# Reading a nanobody interface with GfV-B16-ORF1

A tryptophan projects from a helix of GfV-B16-ORF1, an Ichnoviriform protein, with greasy neighbours beside it and charged residues beyond. What should a nanobody offer such a surface? Every structure and outcome here is computed, and none is confirmed by experiment.

Target: MYCVVDVLGFKQSGEKFILKEFAMIIFDGETMKHWEFVVKPPYPFDNLLKEHQIMNLWMTRNVHGISWDSGTITHEESKPYIRKILKKARTIYVRGSEKKKWLQSVLGFSVHIVDLKKHECPSTMKLKELLGLTCAVDQYAMGFESAGENVKLIRRWMLQTNIIPESKENNCCRCPFSI

Starting nanobody: EVQLVESGGGLVQAGDSLRLSCTASGRTSGINIVAWFRQAPGKEREFVSVILTDYSVADYADSVRGRFSISADSAKNTVYLQMNSLKPEDTAVYYCAVITKFSSFSLSSEESYDHWGQGTQVTVSS

Predicted structure:
């Protein structure tokens, strides 16, 4: 079993990451499952330092379109849920050392986490260009970044570059292209 | 290309007020973080203030907080720095700067800004 994980969010004092969107693809050797959720803010927006208010509003407007106040579950609810699902994974794939470090801090157990940036995985913006994907999620259709779409792009690149073997379940793609 | 032009500098006495302007022209799409920096003679360039123009959210260096006010007029592509209760230590060349691409640095760090104006001189006499 392997997982592909991506996350989007905000920053707070001390350069700490605040999770907003969590997404993963899980493959158990037979079936592929896709999960995503948005986490409620840990505290009111006005508690942020002004610098972080500015940067986080900019990120909402220009990067991912996720508002501070959005979300369906709390941070306290999300962590046990992430740990429960990822505990079953033999290997977890992420793109970027910051996302790897964040994920290690959340899991609290030892697991093999591969940073795909070290395998020359392009940025998600470049992957959109290379793979020509138009798979619609409302945020993605408006040009916003989505962790849910990012994990799909990353997995397709991994298949194309033979980092993971061809799957019997490779028919789960909702896009018109399967590159 | 974006071009930034500062104006409104001059010579004033301590306790006076001045208003600086920073007008953006050229390729301005997506420019909504605008900052002021200043450089006194023989010193490094230092952060003064920053604004997110779309939301009018601002931050200030501690040395100017409560005396300076930053604002924006998006219709004119112009950001203002209102400087009140000026002191001789406010004497510097004032620069405006913008972020046009992703940055991993803080908003108070000059490395975060990729386009700069030519600067306008402010001189405060005792």
């Amino acid at each position: 079993m392997y997982c592909v994980v991506d996350v989007l969010g905000f920053k707070q004092s001390g350069e700490k990451f605040i999770l907003k969107e969590f997404a993963m693809i899980i493959f158990d050797g037979e079936t592929m499952k896709h999960w995503e959720f948005v986490v409620k803010p840990p505290y009111p927006f006005d508690n942020l330092l002004k610098e972080h208010q500015i940067m986080n509003l900019w990120m909402t407007r220009n990067v991912h379109g996720i508002s501070w106040d959005s979300g369906t579950i709390t941070h306290e609810e999300s962590k046990p849920y992430i740990r429960k699902i990822l505990k079953k994974a033999r290997t977890i794939y992420v793109r970027g050392s910051e996302k790897k470090k964040w994920l290690q801090s959340v899991l609290g157990f030892s697991v093999h986490i591969v940073d795909l940036k070290k395998h020359e995985c392009p940025s998600t913006m470049k992957l959109k260009e290379l793979l020509g994907l138009t798979c619609a999620v409302d945020q993605y259709a408006m040009g916003f970044e989505s962790a849910g779409e990012n994990v799909k792009l990353i997995r397709r690149w991994m298949l194309q570059t033979n980092i993971i073997p061809e799957s019997k379940e490779n028919n789960c793609c909702r896009c018109p292209f399967s590159i | 290309e974006v071009q930034l032009v500062e104006s409104g500098g001059g010579l004033v006495q301590a306790g006076d007020s001045l208003r600086l302007s920073c007008t953006a022209s050229g390729r301005t799409s997506g420019i909504n973080i605008v900052a002021w920096f200043r450089q006194a003679p023989g010193k490094e360039r230092e952060f003064v203030s920053v604004i997110l123009t779309d939301y009018s959210v601002a931050d200030y260096a501690d040395s100017v907080r409560g005396r300076f006010s930053i604002s924006a007029d998006s219709a004119k592509n112009t950001v203002y720095l209102q400087m009140n209760s000026l002191k001789p230590e406010d004497t510097a060349v004032y620069y405006c700067a913008v972020i046009t691409k992703f940055s991993s640095f803080s908003l108070s760090s000059e490395e975060s800004y990729d386009h700069w104006g030519q600067g306008t001189q402010v001189t405060v006499s005792s």

Numbering is sequential along each chain, without any antibody scheme. The tryptophan is target Trp58, flanked by Ile54, Met55 and Leu57. The binder initially meets this patch with Asn32 and Ile33 from its CDR1 loop, Leu52, Tyr55 and Val57 from CDR2, and Leu107 from CDR3. Each mutant is made from the working design, the best so far, and compared with it.

## Mutant 1

What is p.Val50Lys + p.Val57Ser + p.Ala58Ser likely to do to binding?

Result: Likely diminish it greatly. In CDR2, Val57 rests on target Ile54, which Val50 and Ala58 also graze. The mutant cannot be placed reliably, perhaps because a charge and two hydroxyls are poor company for isoleucine.

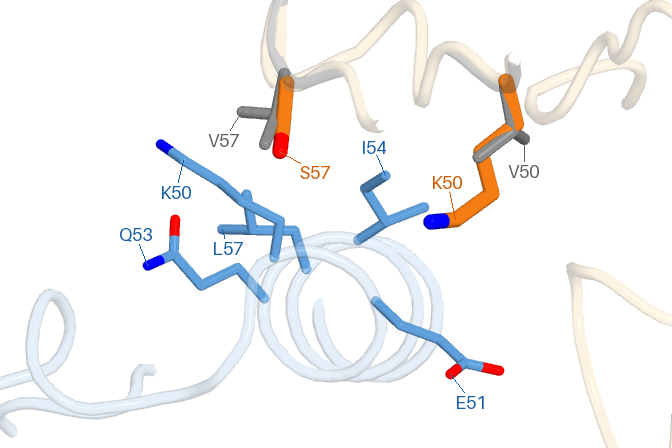
Swaps p.Val57Ser + p.Val50Lys overlaid on the earlier pose near target Lys50 and Ile54, with old side chains gray, new ones orange and target residues blue. Each close-up shows one of several predicted models, with close polar atoms joined by dashes; the discussion ignores those that don't recur across predictions.

## Mutant 2

How does p.Ile33Asp + p.Asp54Glu look for binding?

Result: Poor; predicted binding deteriorates sharply. Binder Ile33 lies against target Ile54 and Trp58, while binder Asp54 forms a salt bridge with target Arg61. No convincing pose remains. Glutamate preserves its predecessor's charge, so burying aspartate at 33 is the likelier problem.

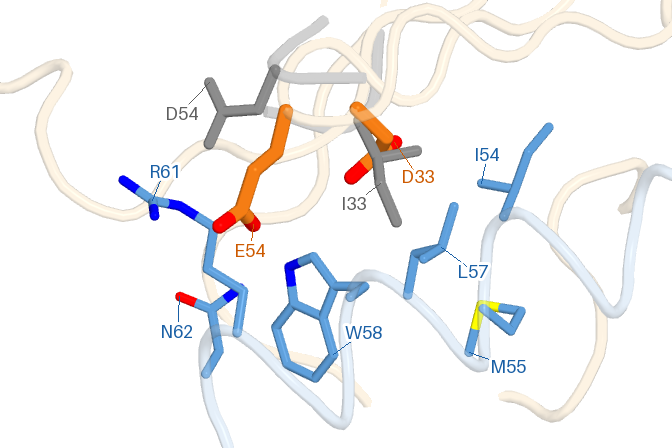
Swaps p.Ile33Asp + p.Asp54Glu on the earlier pose, beside target Ile54, Trp58 and Arg61.

## Mutant 3

Is p.Val57Trp + p.Asp59Val a stronger or weaker binder than the working design?

Result: Much weaker, by prediction. CDR2 acquires a bulky ring where valine met target Ile54 and loses the acid beside target Lys50. Either crowding or the missing charge could explain why its placement becomes uncertain.

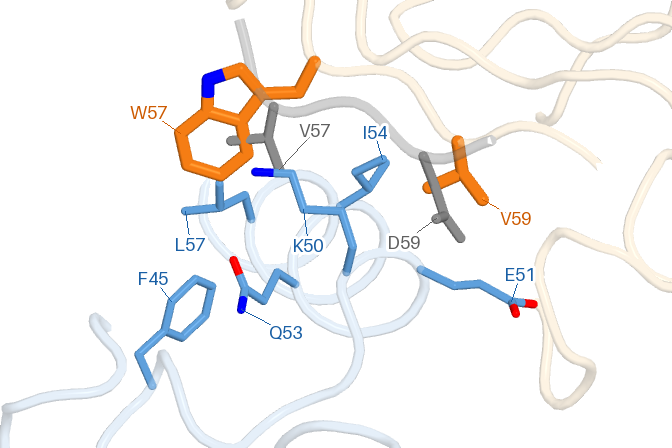
Swaps p.Val57Trp + p.Asp59Val near target Lys50, Gln53 and Ile54.

## Mutant 4

How would you characterise the binding outcome of p.Tyr55His + p.Val57Leu + p.Phe102Leu?

Result: Improved predicted binding. The pose shifts, and the binder's new Leu57 reaches target Lys50 and Gln53 as well as Ile54. Binder His55 keeps tyrosine's contact with target Leu57, and Leu102 in CDR3 brushes Trp58, where phenylalanine had no stable partner. The extra reach at 57 plausibly helps, though no swap is isolated. All three carry forward.

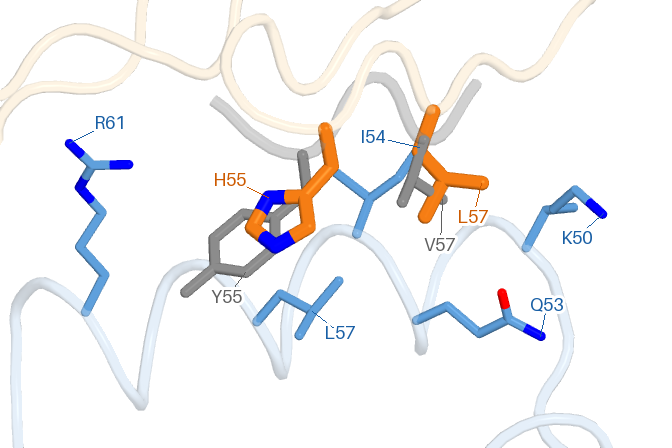
Swaps p.Val57Leu + p.Tyr55His with target Lys50, Gln53, Ile54 and Leu57.

## Mutant 5

With p.Leu52Ser + p.Asp59Asn, would the binder hold the target more firmly?

Result: No, the expected hold is far looser. Binder Leu52 covers target Ile54 and Leu57, and binder Asp59 adjoins target Lys50. Removing both hydrophobic bulk and negative charge probably explains the lack of a dependable pose.

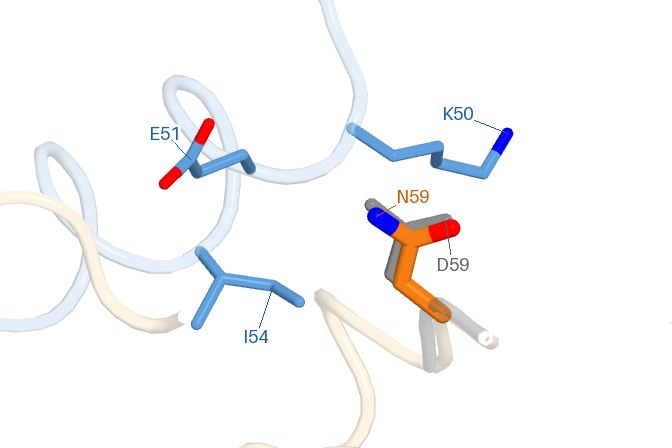
Swap p.Asp59Asn on the earlier pose, near target Lys50, Glu51 and Ile54.

## Mutant 6

A quick check on p.Leu52Phe + p.Asp59Tyr + p.Ser106Asp: gain, loss or wash?

Result: A large predicted loss. Binder Ser106 hydrogen-bonds to target Glu51, so aspartate would put like charges together. The two new CDR2 rings may also crowd target Ile54 and Lys50. Without a trustworthy pose, both explanations stay tentative.

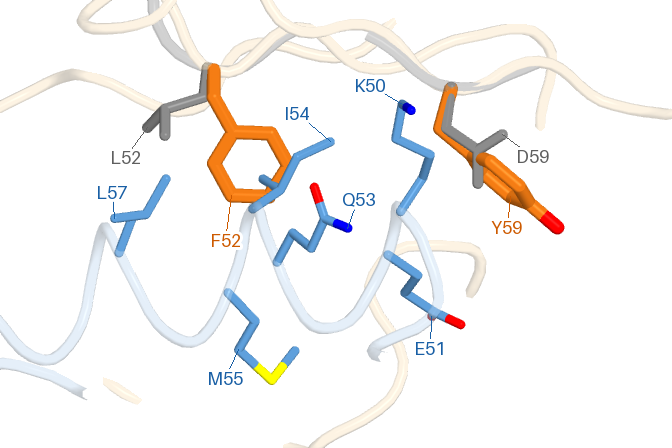
Swaps p.Leu52Phe + p.Asp59Tyr on the earlier pose, beside target Lys50, Ile54 and Leu57.

## Mutant 7

What is p.Asp54Asn + p.Ala58Gly + p.Leu102Phe likely to do to binding?

Result: Likely reduce it severely. In a shifted pose, binder Asn54 only skims target Arg61, and the salt bridge is gone. Binder Gly58 keeps alanine's faint contacts, while Phe102 settles against target Met55 and Trp58. That added packing apparently cannot repay the losses, of which the charge pair is the most visible.

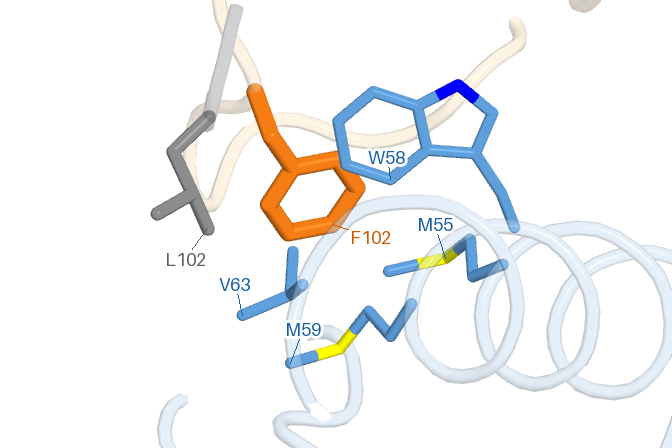
Swap p.Leu102Phe among target Met55, Trp58 and Met59.

## Mutant 8

How does p.Ile33Thr + p.Ala58Val + p.Leu107Ile look for binding?

Result: Poor; modelled binding falls steeply. Binder Leu107 nestles against target Glu51, Ile54 and Met55, with a backbone hydrogen bond to Glu51. Isoleucine branches nearer the backbone and may fit badly. Meanwhile, binder Thr33 brings polarity to the greasy patch and Val58 adds bulk at its edge. No clear pose emerges.

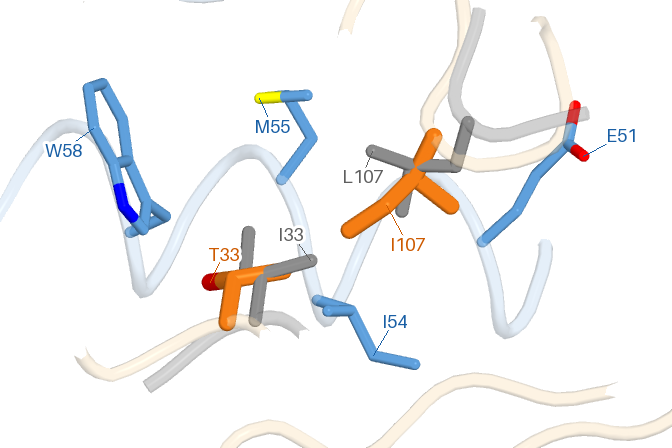
Swaps p.Leu107Ile + p.Ile33Thr with target Glu51, Ile54, Met55 and Trp58.

## Mutant 9

Is p.Lys101Asn + p.Ser108Gly stronger or weaker than the working design?

Result: Predicted to be far weaker. In CDR3, Lys101 and Ser108 merely graze target Trp58 and Glu51, respectively. The mutant docks differently, with Asn101 on target Met125 and Gly108 unpartnered. Such light original contacts do not explain so large a loss.

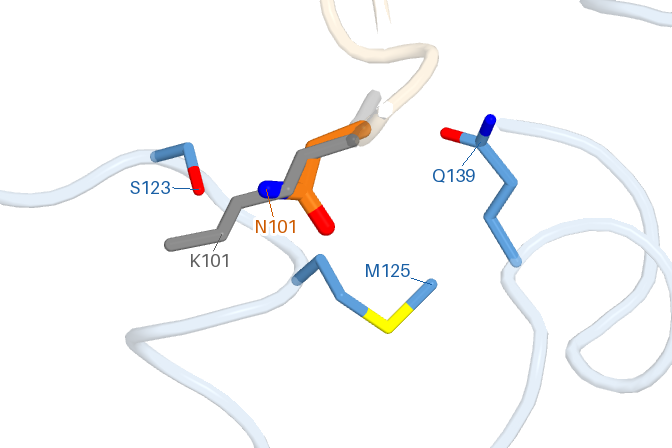
Swap p.Lys101Asn near target Ser123, Met125 and Gln139, with the old binder overlaid on the new pose.

## Mutant 10

How would you describe the outcome of p.Ala58Leu + p.Leu107Phe?

Result: Badly impaired predicted binding. Both binder positions border target Ile54, both grow, and the complex has no well-defined arrangement. The swaps remain hydrophobic, which suggests limited room. As in mutant 8, positions 58 and 107 change together, so we cannot separate them.

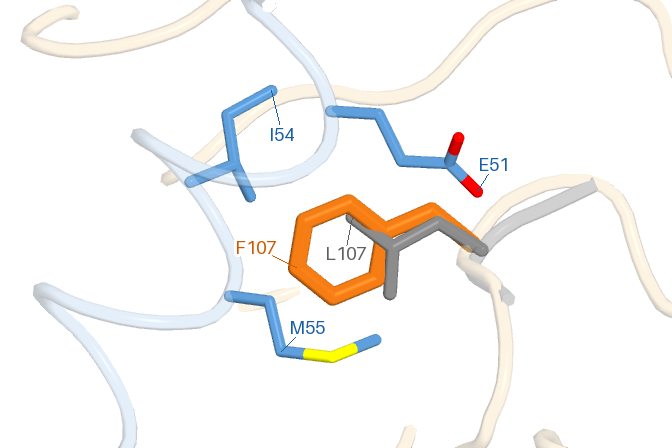
Swap p.Leu107Phe on the earlier pose, beside target Glu51, Ile54 and Met55.

## Mutant 11

Would p.Leu57Arg + p.Leu102Ile give a firmer hold?

Result: No, the computed hold is much weaker. Binder Arg57 hydrogen-bonds to target Gln53 and reaches target Phe45 and Leu57, but gives up leucine's packing against Lys50 and Ile54. Binder Ile102 meets Trp58 more fully. The new contacts may simply be worth less than covering Ile54.

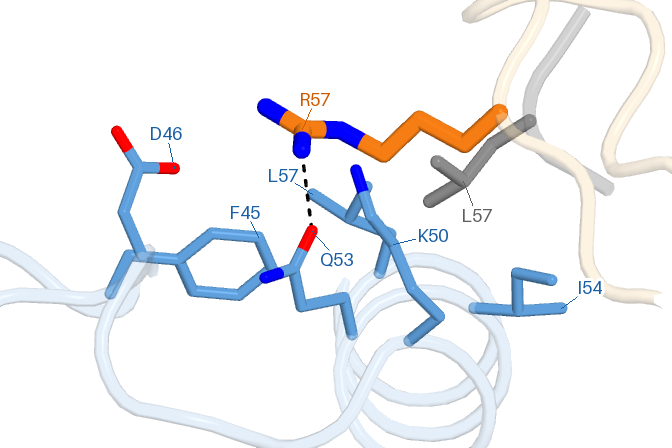
Swap p.Leu57Arg with target Phe45, Gln53, Ile54 and Leu57.

## Mutant 12

Now p.Gly30Met + p.Ile33Phe: gain, loss or wash?

Result: A heavy predicted loss. In CDR1, Gly30 skirts target Trp58 and Asn62, while Ile33 fits against Ile54 and Trp58. Enlarging both may crowd the tryptophan, and the mutant finds no credible pose.

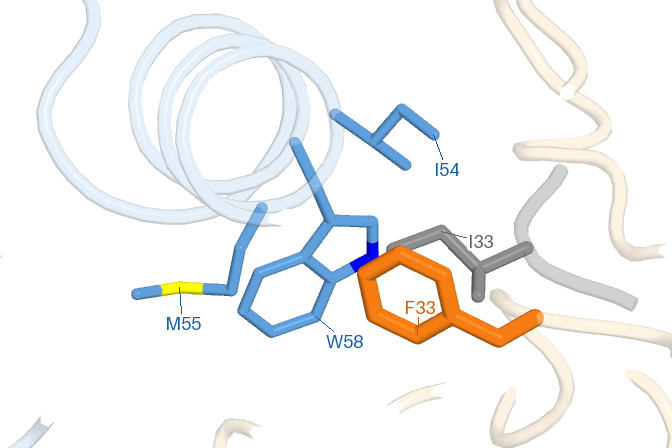
Swap p.Ile33Phe beside target Ile54, Met55 and Trp58.

## Mutant 13

What should we expect p.Gly30His + p.Leu52Thr to do to binding?

Result: Likely diminish it. Binder His30 gains a hydrogen bond to target Asn62, but Thr52 keeps only target Ile54, and both it and His55 lose target Leu57. Binder Phe105 also moves from target Glu15 to Met55. Uncovering the target's leucine probably costs more than the new bond returns.

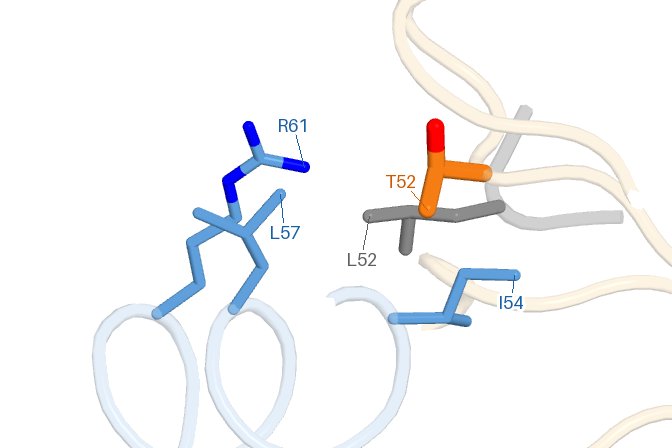
Swap p.Leu52Thr with target Ile54, Leu57 and Arg61.

## Mutant 14

How does p.Asn32Gln + p.Ser104Gly look for binding?

Result: Promising; predicted binding improves. One carbon longer, binder Gln32 retains the hydrogen bond to target Trp58, adds one to Asn62, and lies along Trp58 and Arg61. In CDR3, Gly104 preserves the backbone hydrogen bond to target Lys11, Leu102 now touches that lysine, and Phe105 gains a backbone bond to target His52. Glutamine's reach and glycine's flexibility may both contribute. Both swaps carry forward.

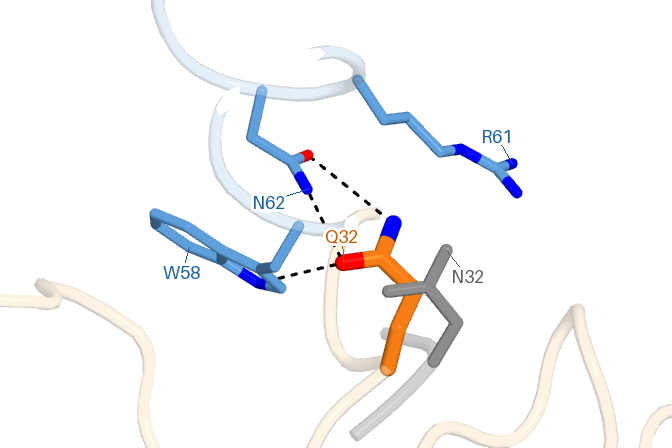
Swap p.Asn32Gln beside target Trp58, Arg61 and Asn62.

## Mutant 15

Is p.Phe105Trp + p.Glu111Ser a stronger or weaker binder?

Result: Stronger, by prediction. Binder Trp105 keeps phenylalanine's contacts with target Lys11, Glu15, Lys16 and His52 and extends to Phe17, although binder Leu102 loses Lys11. The broader ring plausibly covers these strands better. Binder position 111 has no lasting contact either way, but removing its charge could still matter. Both swaps join the working design.

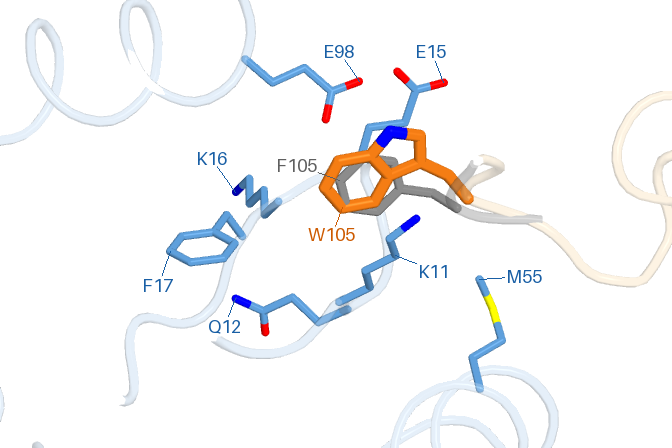
Swap p.Phe105Trp among target Lys11, Glu15, Lys16 and Phe17.

## Mutant 16

How would you characterise p.Leu52Gly + p.Lys101Thr?

Result: Greatly impaired binding, as modelled. Binder Leu52 now spans target Ile54, Leu57 and Trp58, and glycine keeps none of them. The nanobody adopts another pose, with position 101 leaving the edge of Trp58 for target Met125. Losing a central hydrophobic support seems costly, though mutant 9 also changes 101 and relocates with Leu52 intact.

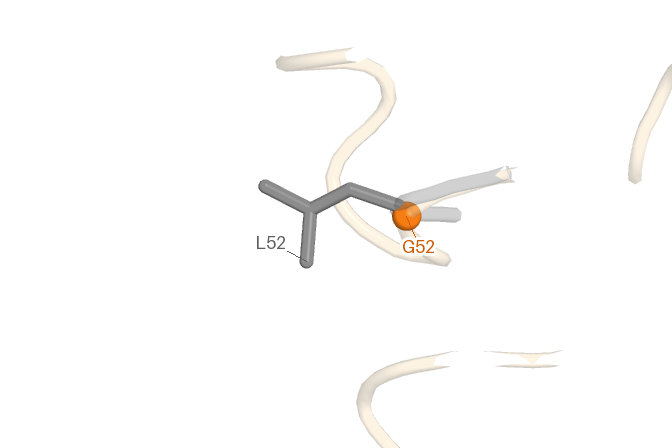
Swap p.Leu52Gly, with the old binder overlaid on the new pose and no target residue within drawing range.

## Mutant 17

With p.Gly104Ser + p.Trp105Val, would the binder hold on more firmly?

Result: No, far less firmly, by prediction. CDR3 loses its backbone bonds to target Lys11 and His52. Ser104 just brushes target Met55, Val105 makes only glancing contacts, and binder Leu52 leaves Trp58. Serine supported the Lys11 bond earlier, so the missing ring is the likelier cause.

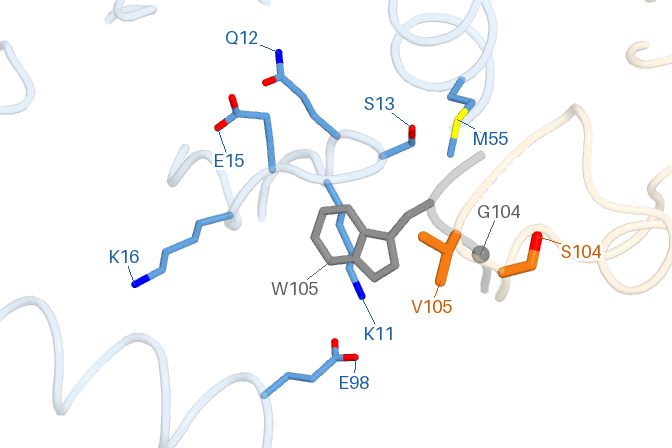
Swaps p.Trp105Val + p.Gly104Ser near target Lys11, Ser13 and Met55.

## What this target asks of a binder

The best design is mutant 15, which carries p.Asn32Gln + p.Tyr55His + p.Val57Leu + p.Phe102Leu + p.Ser104Gly + p.Phe105Trp + p.Glu111Ser. It is predicted to bind far better than the starting nanobody, with a confidently modelled interface.

Final nanobody: EVQLVESGGGLVQAGDSLRLSCTASGRTSGIQIVAWFRQAPGKEREFVSVILTDHSLADYADSVRGRFSISADSAKNTVYLQMNSLKPEDTAVYYCAVITKLSGWSLSSESSYDHWGQGTQVTVSS

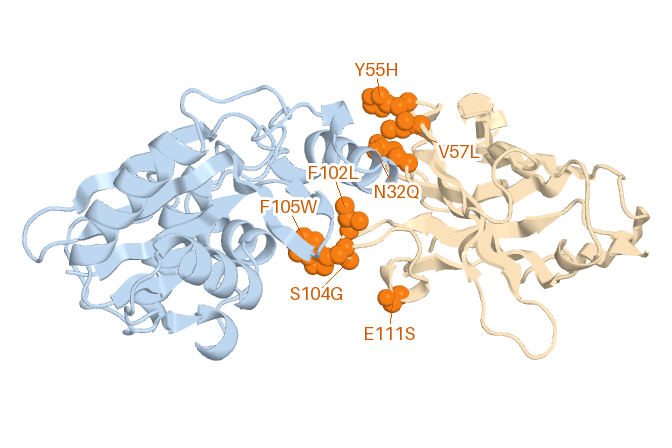
The final complex, with the target pale blue, the binder pale orange and side chains that differ from the start as orange spheres.

On the target helix bearing Ile54 and Trp58, the predictions favor medium-sized hydrophobic side chains: binder Ile33, Leu52, Leu57 and Leu107. Binder His55 covers target Leu57, and Leu102 ends up against target Met55, Trp58 and Met59.

Around that core, they favor binder Asp54 opposite target Arg61, Asp59 beside target Lys50, and a Gln32 long enough to reach target Asn62. At the strands, they favor flexible Gly104 followed by broad, aromatic Trp105, with backbone bonds to target Lys11 and His52.

They disfavor mutants that shrink the core, make it polar, crowd it with rings, remove the flanking acids or replace binder Lys101. Because every swap comes in company, these preferences remain inferences from combinations.